The starting design is an antibody Fv modelled against the MSP domain of vesicle-associated protein 2-1 from Arabidopsis thaliana. All the structures and binding effects described here are computed, and none has been measured.

Target sequence: LISIQPDELKFLFELEKQSYCDLKVANKTENYVAFKVKTTSPKKYFVRPNTGVIQPWDSCIIRVTLQAQREYPPDMQCKDKFLLQSTIVPPHTDVDELPQDTFTKDSGKTLTECKLKVSYI

Starting design: VH: QITLKESGPTLVKPTQTLTLTCTFSGFSLSSIAMIASWIRQPPGKALEWLASIDVRDDKAYNPSLKSRLTVTKDTSKNQVVLTMTNMDPVDTATYYCARLSQTYFKYWGQGTLVTVSS VL: DIQMTQSPSSLSTSVGDRVTITCRASQDIYNIVAWYQQKPGKAPKLLIYDASRLQSGVASRFSGSGSGTDFTFTISSLQPEDVATYFCQQYLGLPLTFGQGTKLEIK

Modelled complex:
């Protein structure tokens, strides 16, 4: 449904400083596509937008911000995981109007998932 | 129809803690796309973003003010609360709550002027 | 931090004139800029998002353009009800930041 560029998140890690990665998410279809970004560590990151609707053949930029950390991770290794979910929605759907079940596998809708590799540099 | 309304004190003395509440109507704080924010505007000056909180309780703060700010929400009351410690006369401003449409501020409260003086 | 530098700070012009306001970002923000109108005593009202997209219900005389670091907001033919302060805002990076505003008046 969508392409992601880059397909990994590389954060410059500095104590007590925030860092960010910009992802370009492109809708490669003639349909309106909703997306949602999930992480195993929601308190460490601020993702904007973390939910959105992309018009046909259009794209958006998602900034993933690693908030300032007070300690280095063990061995400078990131164990955090990110998942981008996407699904087709009706034409002209507003992100504010997305049903609560939009990104559930039990809704009978096709749900596409993309895992993002994360590293510190 | 979505509305936001700020409530709280309009006069605060220096060093006191300010607590402001934003009450949402026509919109649930449990919405999957919810991000609520606090923004202030000193008289005659630019808007300054203070803090944001989303549906998962993920928070972000303006780094220049982070040590003084706390944002929380109460989903059952449909309220978002801002606490700002150690108020100073330079913090005199109109305080707005606003809702991001995930990227930009589509919905704003009317704002509440908070004056900090002895 | 991404600074938004807006010019001019004030502008006085006549009904029917074309109004142009500019905003420069301190770094590349793609098209991730919004423009707001704020009348005295009121909250800002969103006019333009993603640099050039008109918010629903906003008059077509308002427009925006630009990408990267340089952005322009235009009123094609100034109306009396357009007297207000106008702000740009970037929403790519944290902290979210606003231009200082342009106070628009009619001669």
């Amino acid at each position: 449904l969508i392409s992601i560029q880059p397909d990994e998140l590389k954060f410059l890690f500095e104590l007590e400083k925030q860092s960010y990665c910009d992802l370009k998410v492109a809708n490669k279809t003639e349909n309106y596509v909703a997306f949602k970004v999930k992480t195993t560590s929601p308190k460490k990151y601020f993702v904007r937008p973390n939910t959105g609707v992309i018009q046909p053949w259009d794209s958006c930029i998602i900034r993933v911000t690693l908030q300032a950390q007070r300690e280095y991770p063990p061995d400078m290794q990131c164990k955090d995981k990110f998942l981008l979910q996407s699904t087709i929605v009706p034409p002209h759907t507003d992100v504010d109007e997305l049903p609560q079940d939009t990104f559930t596998k039990d809704s009978g809708k096709t749900l596409t998932e993309c895992k993002l590799k994360v590293s510190y540099i | 129809q979505i509305t936001l309304k700020e409530s709280g004190p309009t006069l605060v003395k220096p060093t006191q803690t300010l607590t402001l509440t934003c009450t949402f109507s026509g919109f649930s704080l449990s919405s999957i796309a919810m991000i609520a924010s606090w923004i202030r505007q000193p008289p005659g000056k630019a808007l300054e973003w203070l803090a944001s909180i989303d549906v998962r309780d993920d928070k972000a703060y303006n780094p220049s003010l982070k040590s003084r700010l706390t944002v929380t929400k109460d989903t059952s009351k449909n309220q978002v609360v801002l606490t700002m410690t150690n108020m100073d006369p330079v913090d005199t401003a109109t305080y707005y709550c606003a809702r991001l449409s995930q990227t930009y501020f589509k919905y704003w409260g009317q704002g509440t002027l908070v004056t900090v003086s002895s | 931090d991404i600074q938004m530098t807006q010019s001019p700070s004030s502008l006085s012009t006549s009904v029917g004139d074309r109004v142009t306001i500019t905003c420069r970002a301190s770094q590349d923000i793609y098209n991730i800029v919004a423009w707001y109108q704020q009348k005295p005593g009121k909250a800002p009202k969103l006019l333009i998002y993603d640099a050039s997209r008109l918010q629903s219900g906003v008059a077509s005389r308002f427009s925006g353009s630009g990408s990267g670091t340089d952005f322009t907001f235009t009123i094609s033919s100034l109306q009396p009800e357009d007297v207000a302060t106008y702000f740009c805002q970037q929403y790519l990076g944290l902290p979210l930041t606003f231009g200082q505003g342009t106070k628009l008046e009619i001669k």

Residues are numbered sequentially along each chain, without an antibody numbering scheme. The light chain lies across the target's strands, meeting D22, R48, D58, I61 and R63. Heavy-chain CDR-H2 sits by target P42, F46 and N50, while CDR-H1 and CDR-H3 reach the target loop running from D94 to F103. Each design below is made from the running best and compared with it, beginning with this one.

The first design makes the light-chain swap L92G in CDR-L3, where the leucine rests against target R63. Computed binding goes down. The glycine only grazes target F46 and T65, the pose shifts, and heavy-chain contacts with target F46, V95 and L98 are lost. The leucine's bulk probably helps seat the whole Fv.

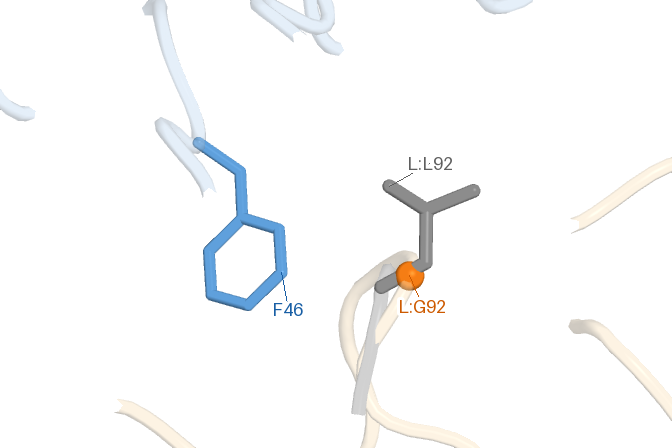
Light-chain L92G near target F46, with the old binder laid onto the new pose, the old side chain in gray, the new one in orange and target residues in blue. Only one of the repeated predictions is pictured each time, with dashes for its possible hydrogen bonds; a bond that most other predictions lack is treated as absent in the text.

Heavy-chain K106R alters a CDR-H3 lysine that forms salt bridges with target D94 and D96. Predicted affinity is about the same, and the lysine stays. Arginine makes the same bridges, so either positive side chain seems to suit this acidic loop.

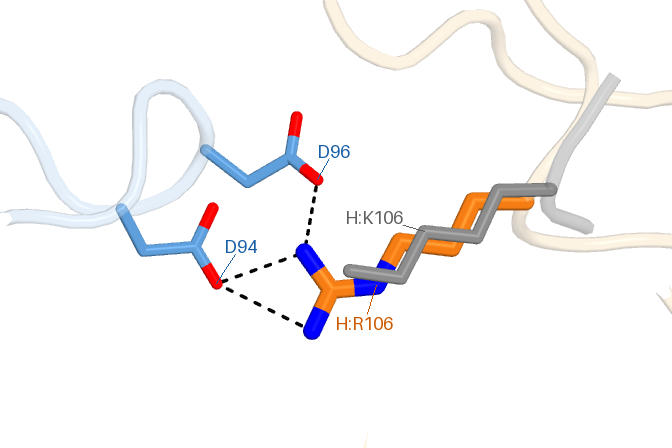
Heavy-chain K106R with target D94 and D96.

In CDR-H2, heavy-chain A60R replaces an alanine lying against target F46. The predicted effect is probably negative. The arginine keeps that contact and adds a hydrogen bond to the backbone of target Y45, so the contacts do not explain a loss. Confining a long, charged side chain beside an aromatic ring may cost more than the bond returns.

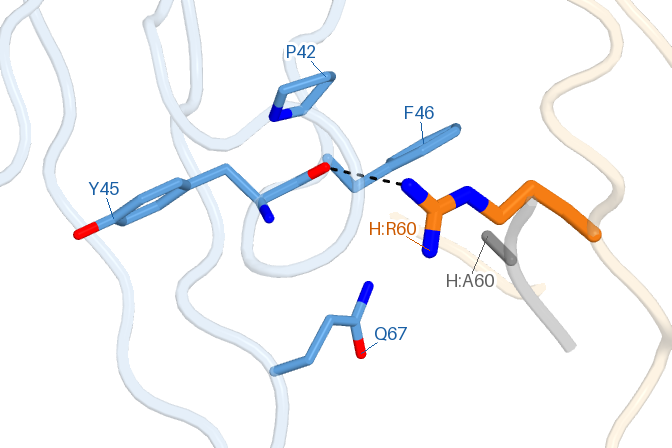
Heavy-chain A60R among target P42, Y45, F46 and Q67.

Heavy-chain A33D puts an acid in CDR-H1, where the alanine touches target V95. This design underperforms in silico. The aspartate forms a salt bridge with target K36 and a hydrogen bond with T51, but neighbouring heavy-chain I32 comes away from target L98 and Q100, and heavy-chain S30 loses its backbone bond to target Q100. The new polar contacts appear to come at the expense of the loop's fit.

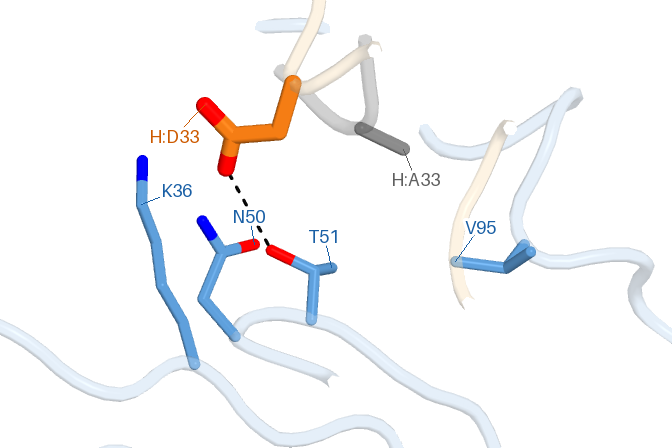
Heavy-chain A33D with target K36, N50, T51 and V95.

The next design pairs heavy-chain A33G with light-chain G93T, changing the alanine beside target V95 and a glycine that just brushes target R63. Predicted binding is weaker. The threonine settles against target R63, while the new glycine makes only faint contact with target N50 and T51. Heavy-chain I32 again loses target L98, which suggests a disturbed CDR-H1, though the effects of the swaps cannot be separated.

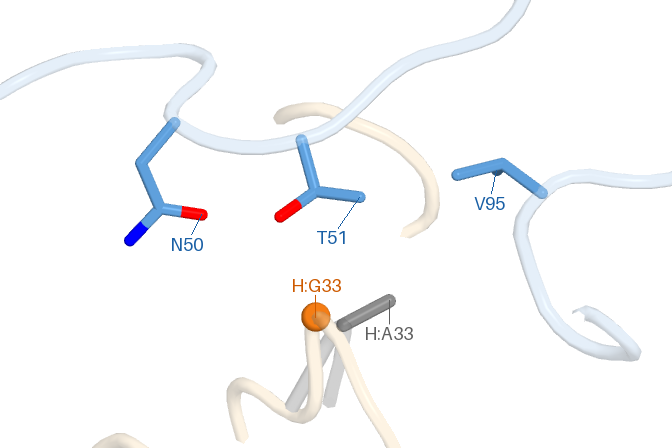
Heavy-chain A33G with target N50, T51 and V95.

Heavy-chain Q102G and light-chain L92G together remove side chains that contact target V95 and R63, respectively. Predicted affinity decreases. Both glycines merely skim the surface, light-chain Y30 loses its hydrogen bond to target D22, and light-chain I32 leaves target I61. Since the light-chain swap is unfavorable alone, this says little about the glutamine.

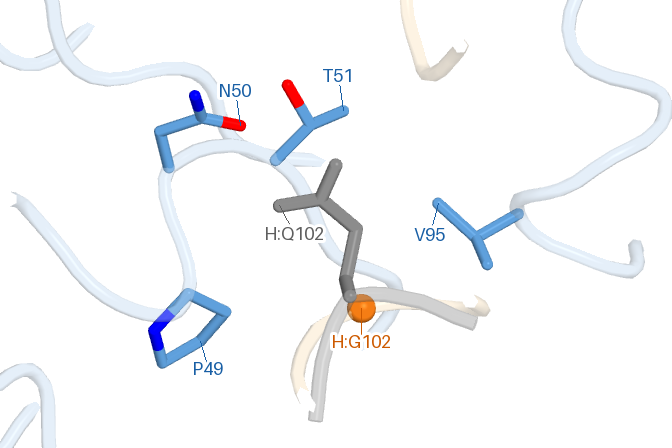
Heavy-chain Q102G with target P49, N50, T51 and V95.

Light-chain L96F changes a CDR-L3 leucine that hardly reaches target R48. Computed binding goes up, and this design becomes the running best. The phenylalanine lies against target R48, and light-chain I32 now contacts that arginine too. A broad aromatic ring is a good partner for arginine and probably fills space that the leucine leaves open.

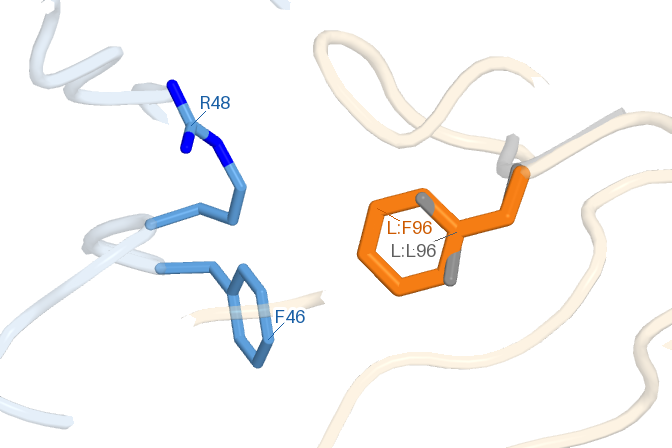
Light-chain L96F with target F46 and R48.

Heavy-chain D58S replaces a CDR-H2 aspartate that sits against target P42. The design outperforms the running best in silico, so the serine is carried forward. It hydrogen-bonds to the backbone of target P42 and Y45, and heavy-chain I35 gains contact with target F46. The benefit could come from those bonds or from taking a negative charge away from backbone carbonyls.

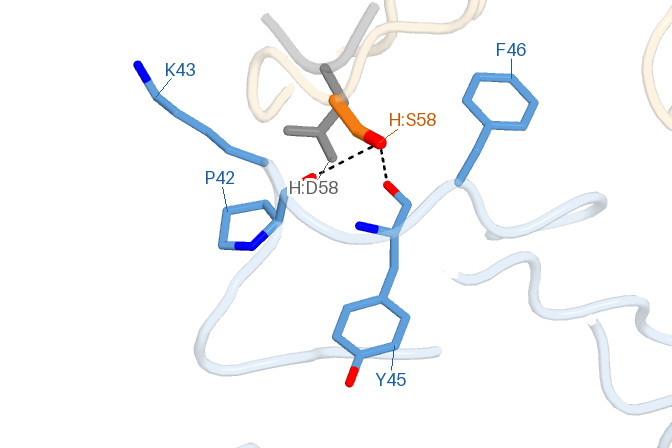
Heavy-chain D58S with target P42, K43, Y45 and F46.

In CDR-L2, light-chain R53K exchanges an arginine that forms a salt bridge with target D58. Computed binding holds roughly level, and the arginine is retained. Lysine preserves the bridge, suggesting that charge matters more here than the shape of the group carrying it.

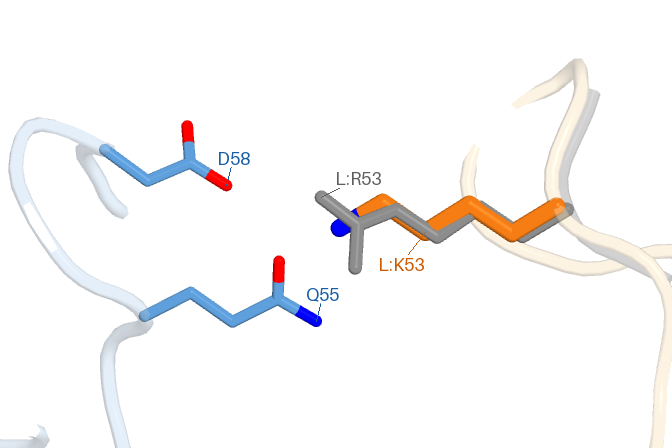
Light-chain R53K with target Q55 and D58.

Heavy-chain T103I swaps a CDR-H3 threonine in contact with target R48 and P49. The predicted effect is neutral, and the swap is left behind. Isoleucine keeps only the contact with target P49, and heavy-chain K106 loses its bridge to target D96. Extra hydrophobic surface seems to earn nothing at this spot.

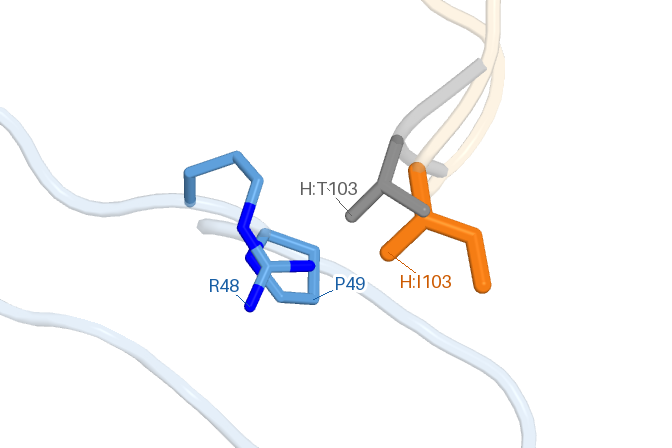
Heavy-chain T103I with target R48 and P49.

Another design combines heavy-chain R56D with light-chain Y91V. The arginine sits near the like charge of target K36, and the tyrosine bonds through its backbone to target R48. Predicted affinity increases slightly, and both swaps join the running best. The aspartate has only marginal contact with target K36 and P42, while the valine keeps the backbone bond. Heavy-chain L100 now meets target R48, although heavy-chain T103 loses its contacts and heavy-chain K106 its bridge to target D96. Relief of charge repulsion is a plausible reason, but neither swap is tested alone.

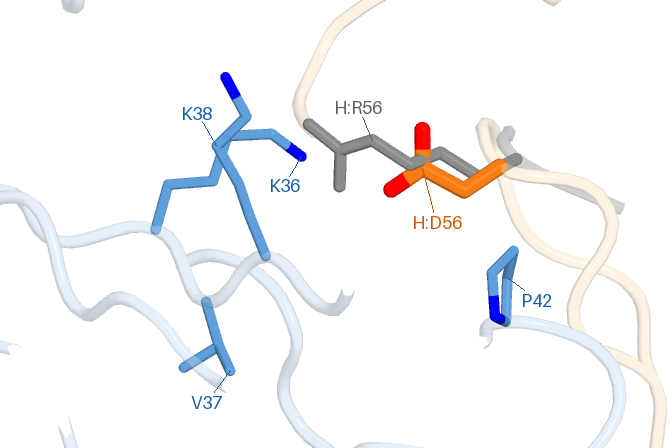
Heavy-chain R56D with target K36, V37, K38 and P42.

Heavy-chain D56N then neutralizes that aspartate at the fringe of target K36 and P42. Predicted binding is essentially unchanged, and the aspartate stays. The asparagine rests on target P42, and a negative charge appears unnecessary at this position.

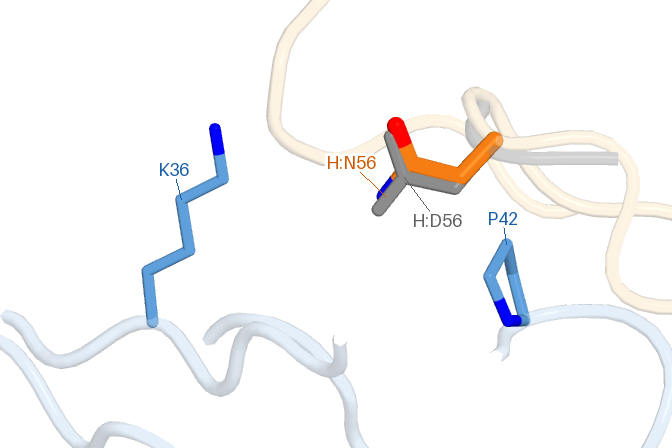
Heavy-chain D56N with target K36 and P42.

Heavy-chain I35E comes together with light-chain N31R. The isoleucine touches target F46 and N50, whereas the asparagine has no lasting contact with the target. The design performs on a par with the running best in silico, and neither swap is kept. The glutamate forms a salt bridge with target R48, and the arginine pairs with target D58 and bonds to the backbone of target S59. These gains may be offset by the cost of stripping water from the charges, the lost isoleucine contacts and the loss of the bond between light-chain V91 and target R48.

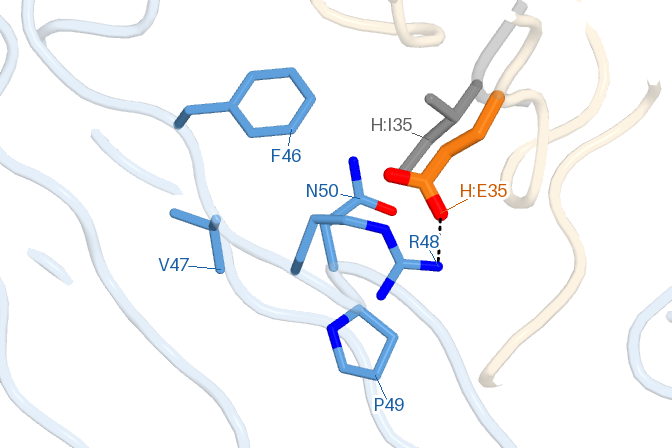
Heavy-chain I35E with target F46, V47, R48, P49 and N50.

Heavy-chain D56N is next paired with light-chain F96L, changing the aspartate near target K36 and P42 and the ring that lies on target R48. Computed binding hardly moves, and the running best stands. The asparagine again meets target P42, while the leucine makes no stable contact. The phenylalanine's earlier advantage therefore seems to depend on the surrounding residues. A regained backbone bond from light-chain L94 to target Q18 may also compensate.

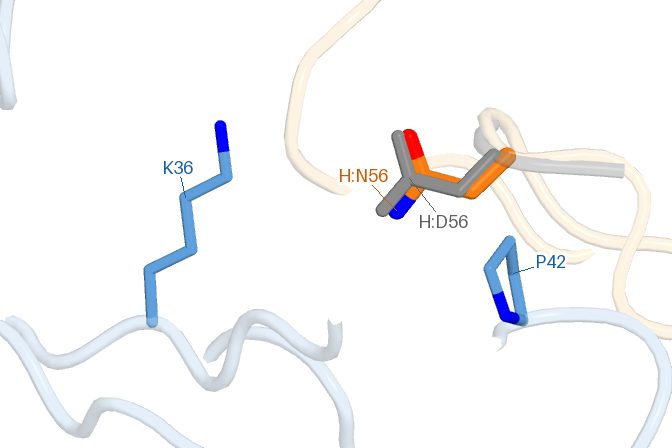
Heavy-chain D56N beside target K36 and P42.

Heavy-chain S58F and light-chain I32E replace the serine bonded to the backbone of target P42 and Y45 and the CDR-L1 isoleucine resting on target I61. Predicted binding is far weaker. The phenylalanine lies against target P42 and K43, and the glutamate bridges to target R48 and R63, but the pose shifts and heavy-chain I32 and A33 lose their contacts with target T51. The bulky ring, the new charge at a hydrophobic contact, or both could be displacing the Fv.

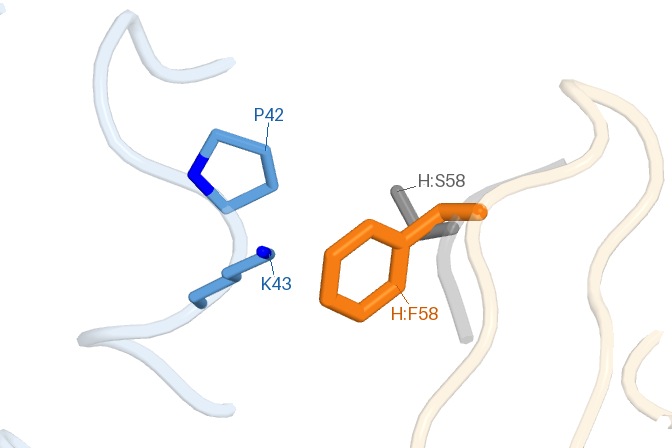
Heavy-chain S58F with target P42 and K43, the old binder laid onto the new pose.

Heavy-chain S58G removes the same serine's side chain, the one bonded to target P42 and Y45. Predicted affinity stays about where it is, and the serine is retained. Glycine only brushes target P42, Y45 and F46. Since the hydrogen bonds seem dispensable, the earlier gain at this position more likely comes from removing the aspartate.

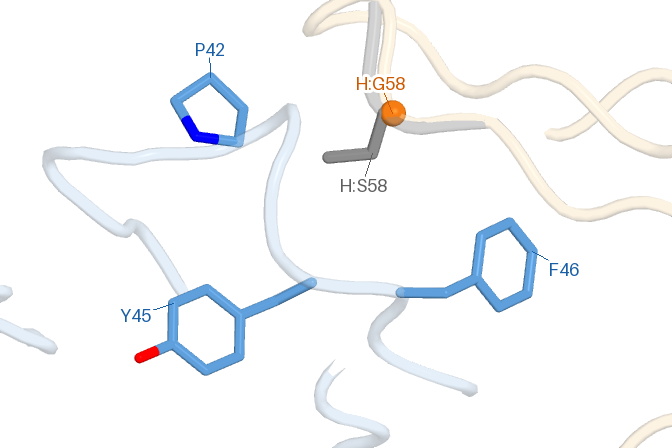
Heavy-chain S58G with target P42, Y45 and F46.

Heavy-chain I35E is also tried alone, replacing the isoleucine against target F46 and N50. There is no clear predicted effect, so the isoleucine remains. The salt bridge to target R48 forms again, while heavy-chain S52 leaves target F46 and heavy-chain S58 loses its bond to target Y45. This looks like an even trade between a charge pair and a close fit.

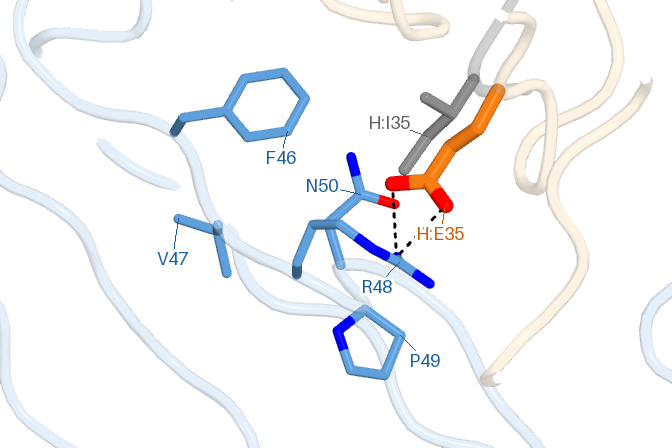
Heavy-chain I35E beside the target stretch from F46 to N50.

In CDR-H1, heavy-chain S31D changes a serine in glancing contact with target Q100. Computed binding is much the same, and the swap is not adopted. The aspartate stays at the margin of target D96 and Q100, probably too exposed to matter.

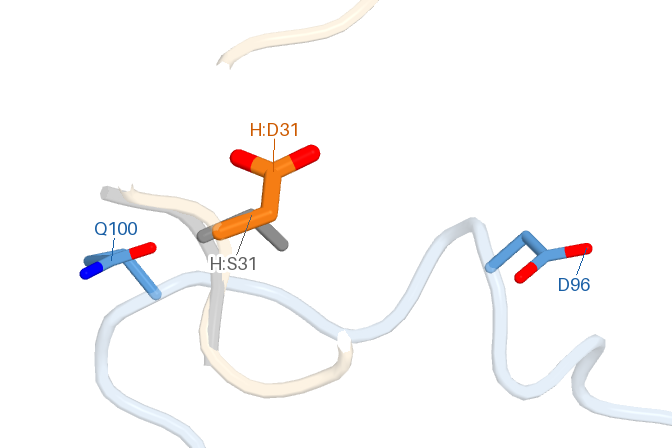
Heavy-chain S31D with target D96 and Q100.

Heavy-chain Q102R replaces a glutamine that, in the running best, fits against target P49 and G52 and hydrogen-bonds to the backbone of target V53. The design slightly underperforms in silico. The arginine makes only loose contact with target R48, P49, V53, S59 and C60, and heavy-chain I35 comes away from target F46 and N50. The shorter, neutral amide probably matches this stretch of backbone better.

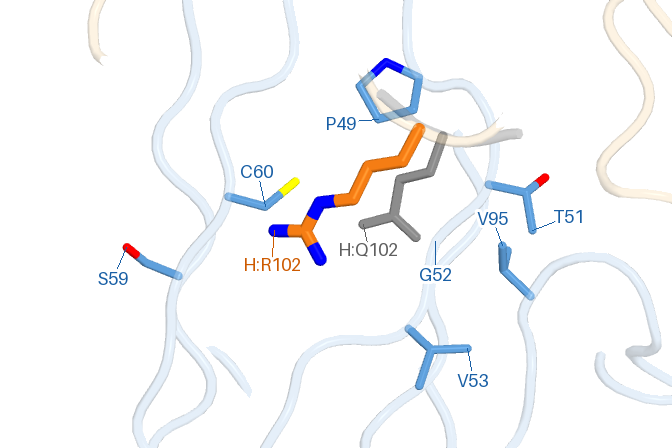
Heavy-chain Q102R with target P49, T51, G52, V53, S59, C60 and V95.

The best design overall carries heavy-chain R56D and D58S with light-chain Y91V and L96F. Its predicted binding is far stronger than that of the starting design, and its interface is modelled with confidence.

Final design: VH: QITLKESGPTLVKPTQTLTLTCTFSGFSLSSIAMIASWIRQPPGKALEWLASIDVDDSKAYNPSLKSRLTVTKDTSKNQVVLTMTNMDPVDTATYYCARLSQTYFKYWGQGTLVTVSS VL: DIQMTQSPSSLSTSVGDRVTITCRASQDIYNIVAWYQQKPGKAPKLLIYDASRLQSGVASRFSGSGSGTDFTFTISSLQPEDVATYFCQQVLGLPFTFGQGTKLEIK

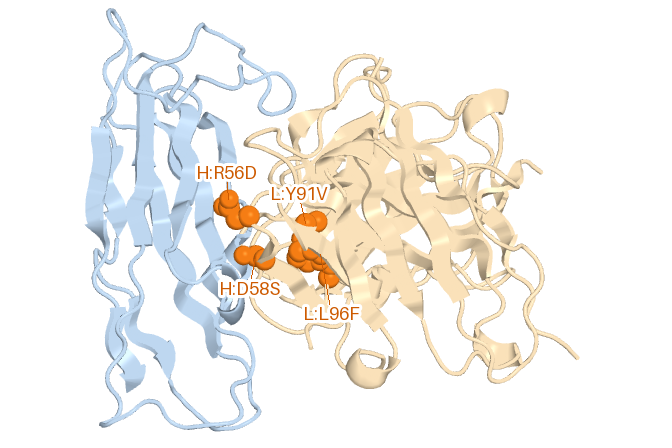
The whole final complex, with the target in pale blue, the binder in pale orange and the side chains that differ from the start as orange spheres.

Against this target, the predictions favor close, largely nonpolar cover over the strands. Target F46 is met by heavy-chain I35, S52 and A60 and light-chain L94, target I61 by light-chain Y30 and I32, and target R63 by light-chain L92. Target R48 takes a backbone bond from light-chain V91 and is flanked by heavy-chain L100 and light-chain F96, whose ring helps in one setting and is dispensable in another. Near target P42, the predictions prefer a small, uncharged residue at heavy-chain 58 and, less certainly, no positive charge at heavy-chain 56. They also favor alanine at heavy-chain 33 and, slightly, glutamine over arginine at heavy-chain 102. At heavy-chain 106, facing target D94 and D96, and light-chain 53, facing target D58, lysine and arginine serve about equally.

The swaps to avoid are glycine at light-chain 92, aspartate at heavy-chain 33, probably arginine at heavy-chain 60, the pairing of heavy-chain A33G with light-chain G93T, and above all that of heavy-chain S58F with light-chain I32E. No design that adds a salt bridge improves computed binding, so the predictions favor preserving the fit over adding charge pairs.